# Side-chain swaps in a minibinder against arsenate reductase

The target is arsenate reductase from Pirellulaceae.

Target sequence: MADCIPSRVSVPNQIPIMTTIYHNPRCSKSRAAVELLRSHQIEFDIVKYLEDPPSEKELAKIVKMLGITPEQLVRKKEKRFNEMELGDQVMSDKQWIAILAANPSLIERPIVVHQGKAAIGRPTENITELLGQ

Starting binder sequence: MEAEIEELEDDFDDLIDQYDEEEFLNFLITEMRKKGLRNLSGRDIRRLRSIIRAARRNEPDYEALDRKRREFRRFLRELFRRRRQQ

Here is the predicted structure of the unmutated complex.
Amino acid sequence: MADCIPSRVSVPNQIPIMTTIYHNPRCSKSRAAVELLRSHQIEFDIVKYLEDPPSEKELAKIVKMLGITPEQLVRKKEKRFNEMELGDQVMSDKQWIAILAANPSLIERPIVVHQGKAAIGRPTENITELLGQ
Amino acid sequence: MEAEIEELEDDFDDLIDQYDEEEFLNFLITEMRKKGLRNLSGRDIRRLRSIIRAARRNEPDYEALDRKRREFRRFLRELFRRRRQQ
């Protein structure tokens, strides 16, 4: 009869993953940001935000880290933006966050969150600057 | 000039699948004219249409789409260079 006793529980000296990219694989700038993170040998999480949309709470944290308004995160050339006639409306920051959460195709990308700071990879050099902080 | 090219490349990448071929061609021509490319020849327009058509045929092959985006970028560089020399 074999006793299965854990002989060892180790607490590894792990560096937690401090980097997330909000990624759209169809977007060339978003793919460039992934390659940039890989070239710097950074471990990162990928959130495909069209499949896993950020919540309103997550978006509020993201725009705060970016230092922008929620409206500045909106892709105004999207067909969805025009269909909803959003260009004719004056909205609060809270309303814009709700719209982005409900319509993730409107979210500008890529967004990289790195060690509590964030940047939009347009141009891609913004990510390089973020990583060099 | 590079900032204008990047904006047009972004429009190409981001919007090519949201409009039909003719709508997208007209959208890009409009955006190109806003950036000062107002003397587009029939040959220029046929070239642009060919790039758009080829890119749409290969979705969602991202490597093929990137090749067509780079072809579009080269096309834009030729047009902006021509404008500066006129």
């Amino acid at each position: 009869m074999a006793d299965c006793i854990p002989s060892r529980v180790s607490v590894p000296n792990q560096i937690p993953i401090m980097t997330t990219i909000y990624h759209n694989p169809r977007c060339s700038k978003s793919r460039a940001a992934v390659e940039l993170l890989r070239s710097h040998q950074i471990e990162f999480d990928i959130v495909k935000y069209l499949e896993d949309p950020p919540s309103e709470k997550e978006l509020a944290k993201i725009v705060k880290m970016l230092g922008i308004t929620p409206e500045q995160l909106v892709r105004k050339k999207e067909k969805r933006f025009n269909e909803m006639e959003l260009g004719d409306q004056v909205m609060s920051d809270k309303q814009w966050i709700a719209i982005l959460a409900a319509n993730p195709s409107l979210i500008e990308r890529p967004i990289v969150v790195h060690q509590g700071k964030a940047a939009i990879g347009r141009p891609t050099e913004n990510i390089t600057e973020l990583l060099g902080q | 000039m590079e900032a204008e090219i990047e904006e047009l490349e972004d429009d190409f990448d981001d919007l090519i699948d949201q409009y039909d071929e003719e709508e997208f061609l007209n959208f890009l021509i409009t955006e190109m004219r806003k950036k000062g490319l107002r003397n587009l020849s029939g040959r220029d327009i046929r070239r642009l249409r060919s790039i758009i058509r080829a890119a749409r045929r290969n979705e969602p092959d991202y490597e093929a789409l990137d090749r067509k985006r780079r072809e579009f970028r080269r096309f834009l560089r030729e047009l902006f260079r021509r404008r500066r020399q006129q």

Every structure and every effect on binding described here is computed by a predictive model, not measured.

1. The first mutant carries the binder swaps D17E and Y19W, and predicted affinity is essentially unchanged. Glu17, in helix 1, keeps the aspartate's salt bridge and packing with target Arg26. In the following loop, Trp19 rests against target Lys79 as the tyrosine did. Both swaps preserve the existing chemistry, and the starting design remains the incumbent, the best so far.

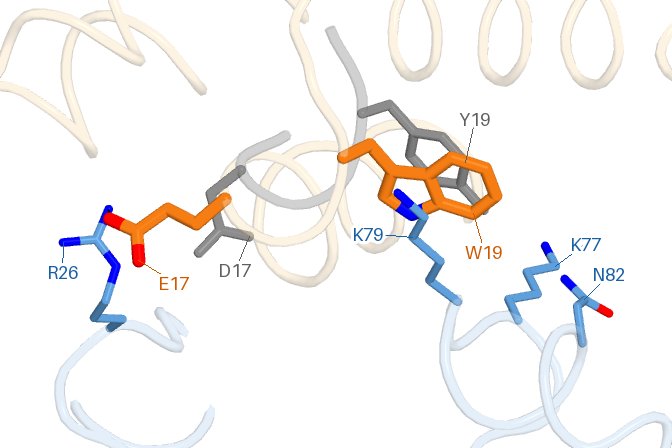
D17E and Y19W beside target Arg26, Lys77, Lys79 and Asn82, with old side chains gray, new ones orange and target residues blue. Here and below, any dashes link polar atoms that lie close in one sampled model; the text goes by what most predictions agree on, which may be fewer bonds.

2. With D13E and E59V, predicted affinity rises sharply. Binder Asp13 offered only a hydrogen bond to target Ser28. The longer Glu13 keeps that bond, adds one to the serine's backbone and packs against target Cys27 and Ser28, while its own backbone bonds to target Arg26. Val59, in a binder loop, gives up a salt bridge to that arginine. The extra reach at 13 is a plausible cause, though the swaps arrive together. Both enter the incumbent.

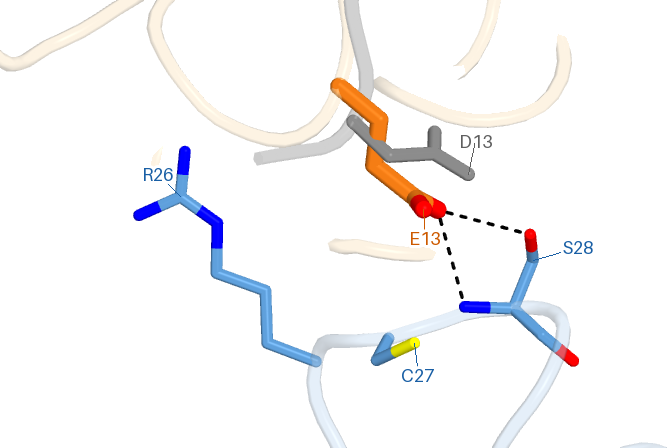
D13E with target Arg26, Cys27 and Ser28.

3. D17T and Y62F together are predicted to weaken binding. Thr17 has no charge to pair with target Arg26 and only grazes it. In helix 4, Phe62 lies against target Pro25 and Arg26, where the tyrosine lay against Arg26 and Arg31. Binder Glu13 also loses its backbone bond to target Arg26. The cost cannot be assigned to either swap, and neither is kept.

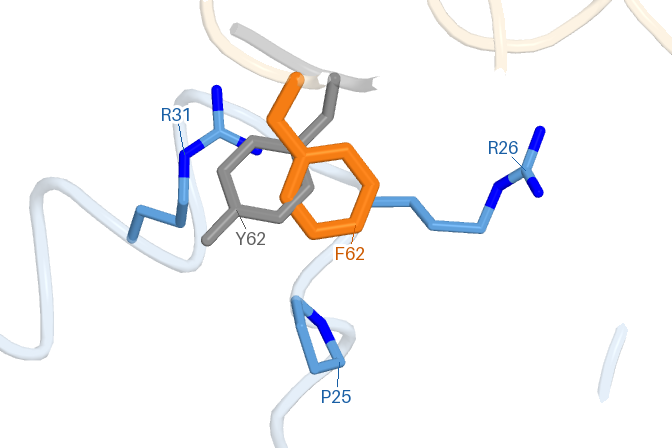
Y62F with target Pro25, Arg26 and Arg31.

4. Next come D14G and E31I, which leave predicted binding about level. Gly14 drops the helix 1 salt bridges to target Arg75 and Arg109, but binder Asp10 takes them over, leaving target Lys29. Ile31, in helix 2, trades a salt bridge with target Lys77 for packing. A neighboring acid can apparently cover for a missing one. The incumbent stays.

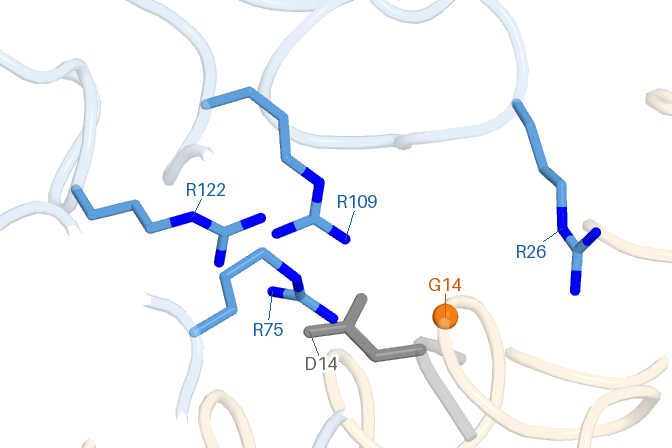
D14G with target Arg26, Arg75, Arg109 and Arg122.

5. The modelled interaction gets stronger with I16V and Y62V. Val16, like the isoleucine, only brushes target Arg26, and Val62 keeps the tyrosine's packing against target Arg26 and Arg31. Farther along helix 4, binder Leu65 now meets target Arg26 and binder Arg69 meets target Ser28, despite nearing the like charge of target Arg31. The smaller side chains may let this helix settle closer. This mutant becomes the incumbent.

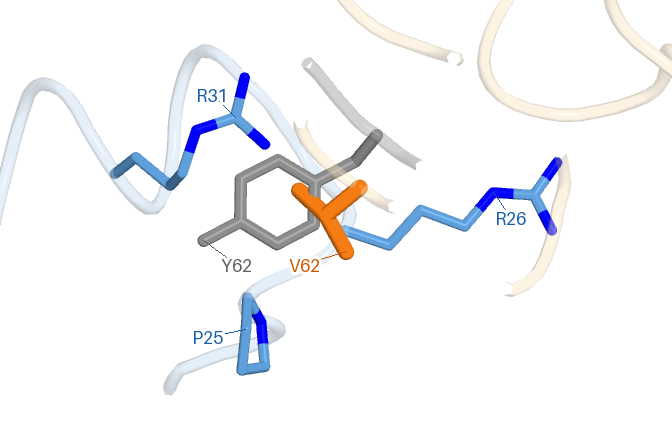
Y62V with target Pro25, Arg26 and Arg31.

6. For D11I with V59P, predicted affinity falls steeply. Binder Asp11 packed against target Lys77 and paired with its charge, whereas the nonpolar Ile11 hardly reaches it. Pro59 gains a backbone hydrogen bond to target Arg26, but binder Glu13 loses its own, and binder Asp10 parts from target Lys29. Either the missing acid or a stiffer loop could be responsible, and both swaps are dropped.

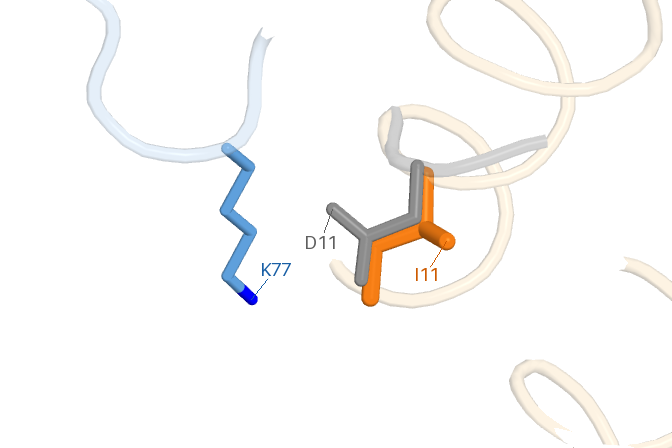
D11I with target Lys77.

7. L25F and I51L are predicted to strengthen binding. These positions, in binder helices 2 and 3, make no lasting contact with the target before or after, so the contacts do not explain the gain. A change in the binder's internal packing is one possibility. Both swaps join the incumbent.

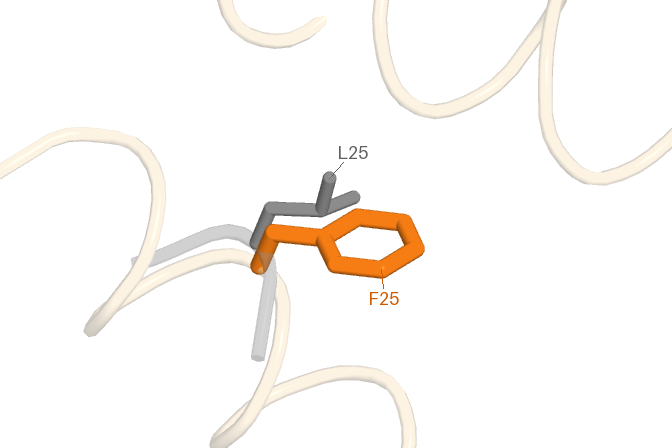
L25F, with no target residue near enough to be drawn.

8. Predicted binding is much weaker with L15Y and Y19I. Tyr15 keeps the leucine's packing on target Lys77 and adds packing and a backbone-directed hydrogen bond at target Glu78. Ile19 loses everything the tyrosine had: packing on target Lys79, and hydrogen bonds to target Asn82 and the backbone of Lys77 and Lys79. Binder Gln18 also loses bonds to this target loop, which suggests that the pair disturbs the local fit. The incumbent holds.

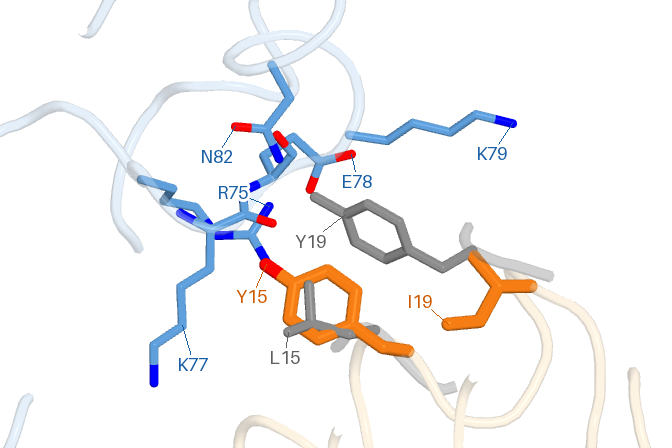
L15Y and Y19I with target Arg75, Lys77, Glu78, Lys79 and Asn82.

9. D17N and D66N turn two acids into amides, and the modelled interaction gets far weaker. Asn17 lets go of target Arg26, while Asn66, in helix 4, makes a hydrogen bond to target Arg31 in place of a salt bridge. Shape is nearly preserved, so lost charge at one or both sites is the likely cause. Neither swap is retained.

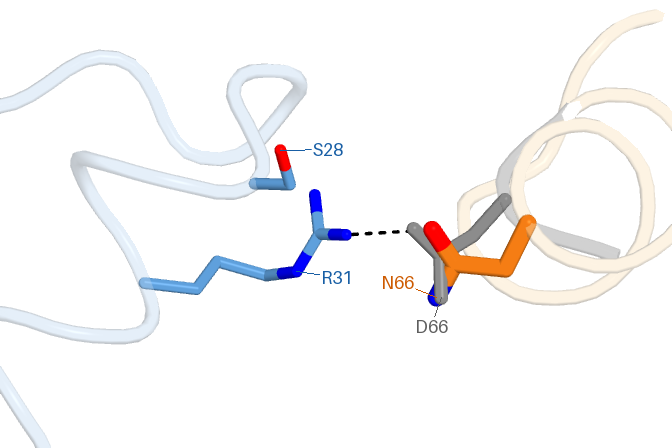
D66N with target Ser28 and Arg31.

10. E6D with D17G makes no appreciable difference to predicted affinity. Binder Glu6 only skimmed target Lys29, and the shorter Asp6 has no stable contact. Gly17 loses the salt bridge to target Arg26, while the backbone of binder Val59 gains a hydrogen bond to that arginine. The acid at 17 thus looks dispensable here, which shifts suspicion in mutant 9 toward D66N. The incumbent is unchanged.

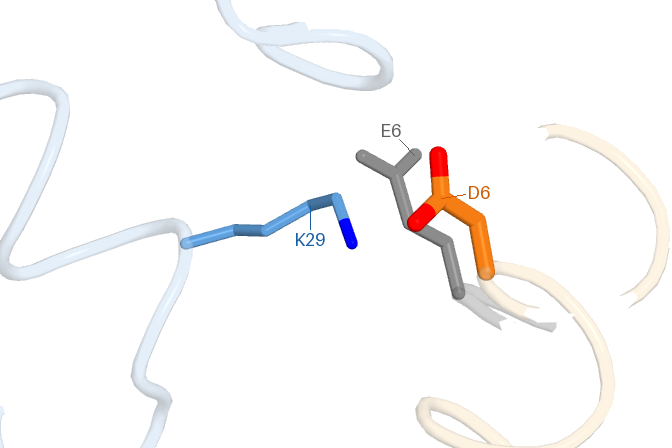
E6D with target Lys29.

11. V62A and D66E bring a large fall in predicted affinity. Ala62 touches target Arg31 instead of Arg26. Glu66 keeps the salt bridge to target Arg31 and adds packing, and binder Glu13 now pairs with that arginine while losing its backbone bond to target Arg26. Keeping the charge does not rescue this pair, perhaps because the altered side-chain lengths shift helix 4. The mutant is set aside.

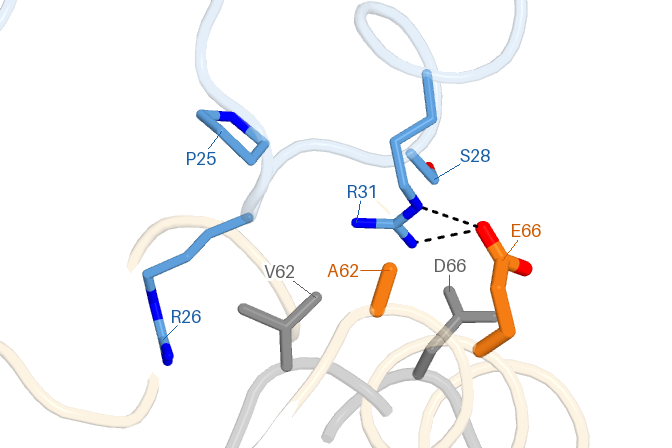
V62A and D66E with target Pro25, Arg26, Ser28 and Arg31.

12. Y19T combined with R69N is predicted to weaken binding greatly. Thr19 makes none of the tyrosine's contacts with target Lys77, Lys79 and Asn82. Asn69 escapes the like charge of target Arg31 but no longer packs against target Ser28. The shorter side chains give up contacts on two separate patches, which may together account for the loss. The incumbent stands.

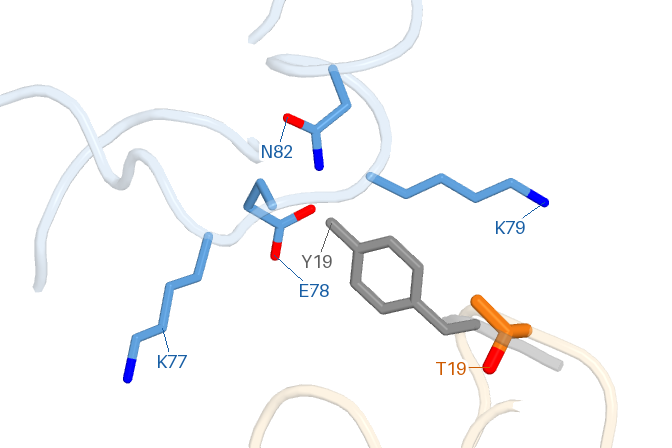
Y19T with target Lys77, Glu78, Lys79 and Asn82.

13. With D14M and Y19I, predicted binding holds steady. Met14 exchanges salt bridges to target Arg75 and Arg109 for packing against target Arg26 and Cys27, and binder Asp10 again takes over the abandoned arginines. Ile19 makes only a glancing contact with target Lys79. Losing the binder's tyrosine is therefore not always costly, although the methionine's packing may be compensating. Neither swap is carried forward.

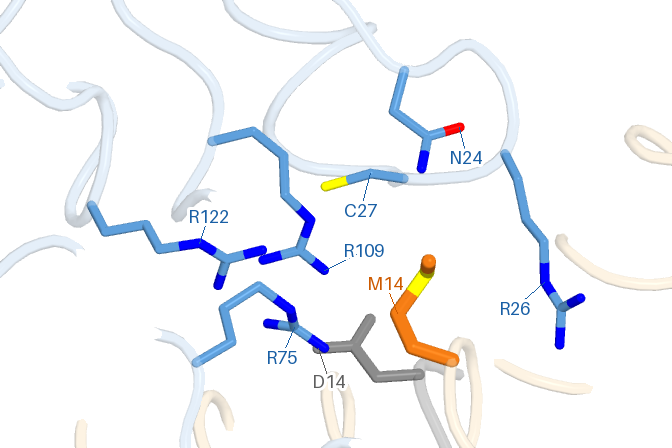
D14M with target Asn24, Arg26, Cys27, Arg75, Arg109 and Arg122.

14. Predicted affinity falls a long way with E7Y and V62E. Tyr7, in helix 1, loses the glutamate's salt bridge to target Lys77 and finds no replacement. Glu62 leaves target Arg26 and lies against target Arg31 without forming a salt bridge. An added acid does not necessarily find a partner, even among arginines. The incumbent remains.

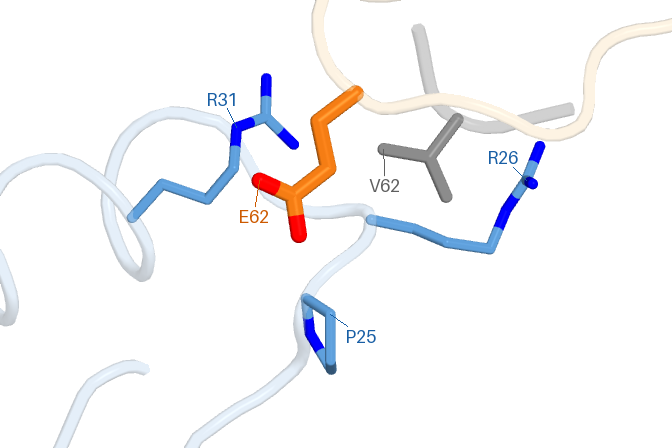
V62E with target Pro25, Arg26 and Arg31.

15. The mutant carrying D14Y and L15W has far weaker predicted binding. Binder Asp14 paired with target Arg75 and Arg109, and binder Leu15 packed against target Lys77. The model cannot place the mutant reliably, so its new contacts are unknown. Two adjacent large rings may crowd helix 1 off the target. Both swaps are discarded.

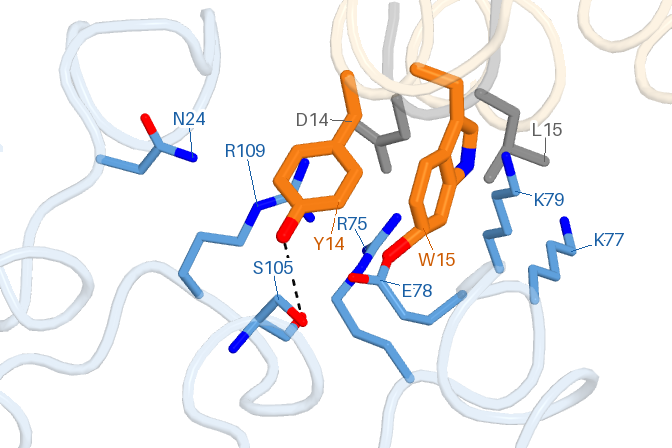
D14Y and L15W with target Asn24, Arg75, Lys77, Glu78, Lys79, Ser105 and Arg109.

16. When L15W is paired with Q18N, the modelled interaction gets much weaker. Trp15 packs against target Lys77 and bonds to its backbone, but binder Glu7 and Tyr19 lose their links to that lysine. The shorter Asn18 still touches target Lys79 but loses the glutamine's bond to target Glu78. Every mutant with a ring at 15 has fared poorly, hinting at limited room, though none tests it alone. The incumbent is kept.

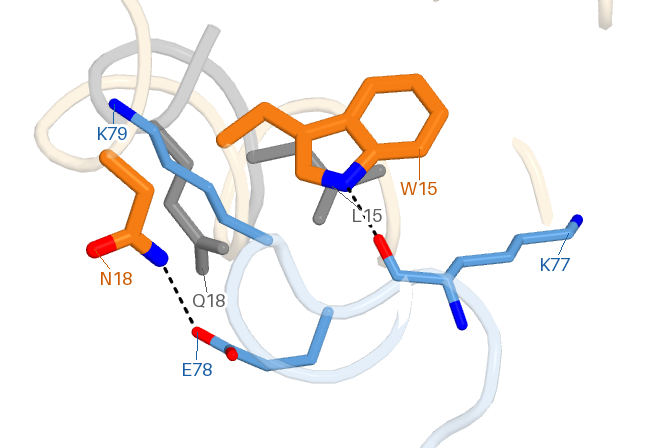
L15W and Q18N with target Lys77, Glu78 and Lys79.

17. E13D and V62F are predicted to weaken binding substantially. Asp13 keeps the hydrogen bonds to target Ser28 and gains a salt bridge to target Arg26, but loses the glutamate's packing against target Cys27 and Ser28. Phe62 spreads over target Pro25, Arg26 and Arg31. Read alongside mutant 2, this suggests that length matters at 13. Neither swap is adopted.

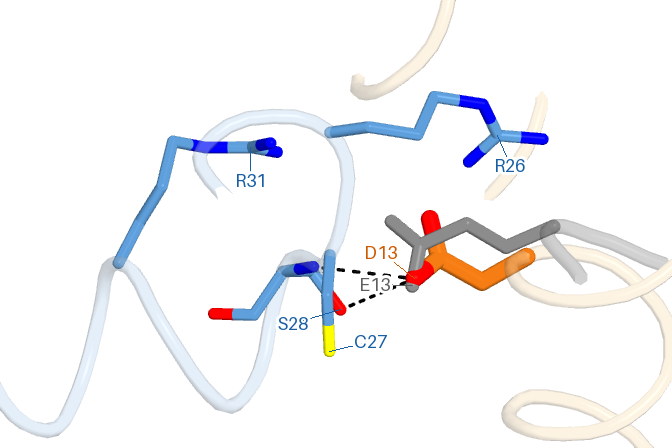
E13D with target Arg26, Cys27, Ser28 and Arg31.

18. Predicted affinity falls sharply with E13K and D66F. Binder Glu13 had bonded to target Arg26 and Ser28, and binder Asp66 had paired with target Arg31. No trustworthy arrangement of the new complex emerges. Removing two acids and adding a positive charge near target arginines is a likely explanation. The incumbent stays in place.

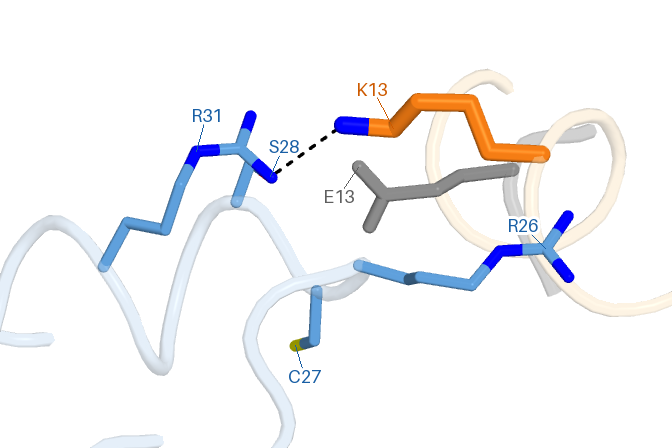
E13K with target Arg26, Cys27, Ser28 and Arg31.

19. T30R and V62F leave the modelled interaction much as it was. Binder position 30, in helix 2, has no persistent target contact with either side chain. Phe62 keeps the valine's packing against target Arg26 and extends it to target Pro25. Phenylalanine seems tolerated here, which points toward the partner swaps, D17T and E13D, in mutants 3 and 17. The incumbent is retained.

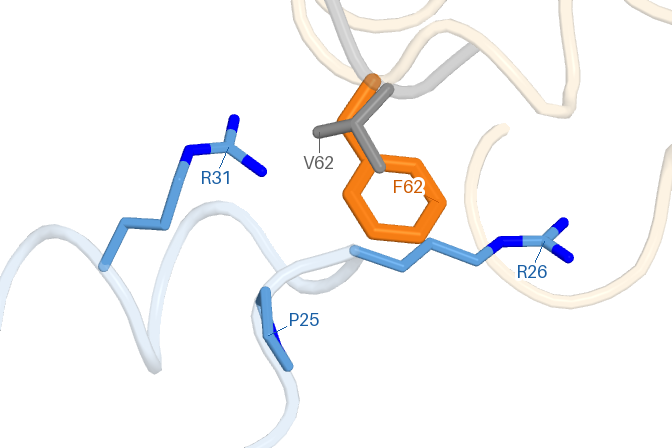
V62F with target Pro25, Arg26 and Arg31.

The best design overall is mutant 7, which carries D13E, I16V, L25F, I51L, E59V and Y62V. Its predicted binding is far stronger than the starting design's, and its interface is modelled with confidence.

Final binder sequence: MEAEIEELEDDFEDLVDQYDEEEFFNFLITEMRKKGLRNLSGRDIRRLRSLIRAARRNVPDVEALDRKRREFRRFLRELFRRRRQQ

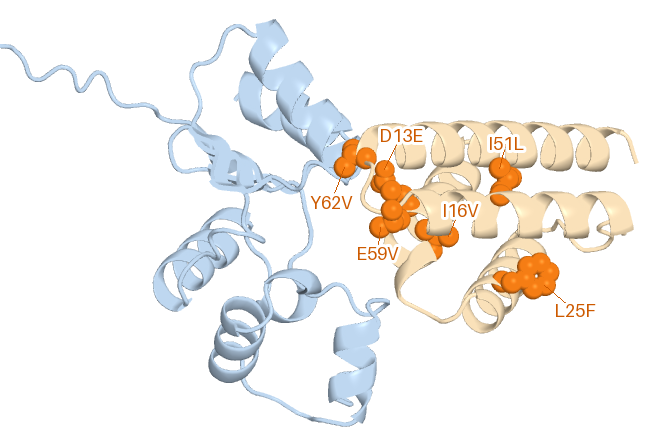
The final complex, with the target pale blue, the binder pale orange and the side chains that differ from the start as orange spheres.

Against this lysine- and arginine-rich surface, the predictions favor an acidic helix 1, supported by the following loop and helix 4. Because swaps came in pairs, preferences at single positions remain inferences. The best-supported is glutamate at binder position 13, long enough to pack against target Cys27 and Ser28 while hydrogen bonding to the serine. Acids are also favored at binder positions 7 and 11, facing target Lys77, and aspartate at 66, facing target Arg31. Binder Asp14 and Asp17 make salt bridges but can be replaced in some combinations, with binder Asp10 covering for Asp14.

Around target residues 77 to 82, the predictions favor leucine at binder position 15, glutamine at 18 for hydrogen bonding and, less strictly, an aromatic ring at 19. Binder position 62 suits a hydrophobic side chain, valine or phenylalanine, against target Arg26, with binder Leu65 and Arg69 extending the packing. The predictions disfavor large rings at 15, a shorter or positive side chain at 13, loss of the acid at 66, and alanine or glutamate at 62, at least in the pairings tried.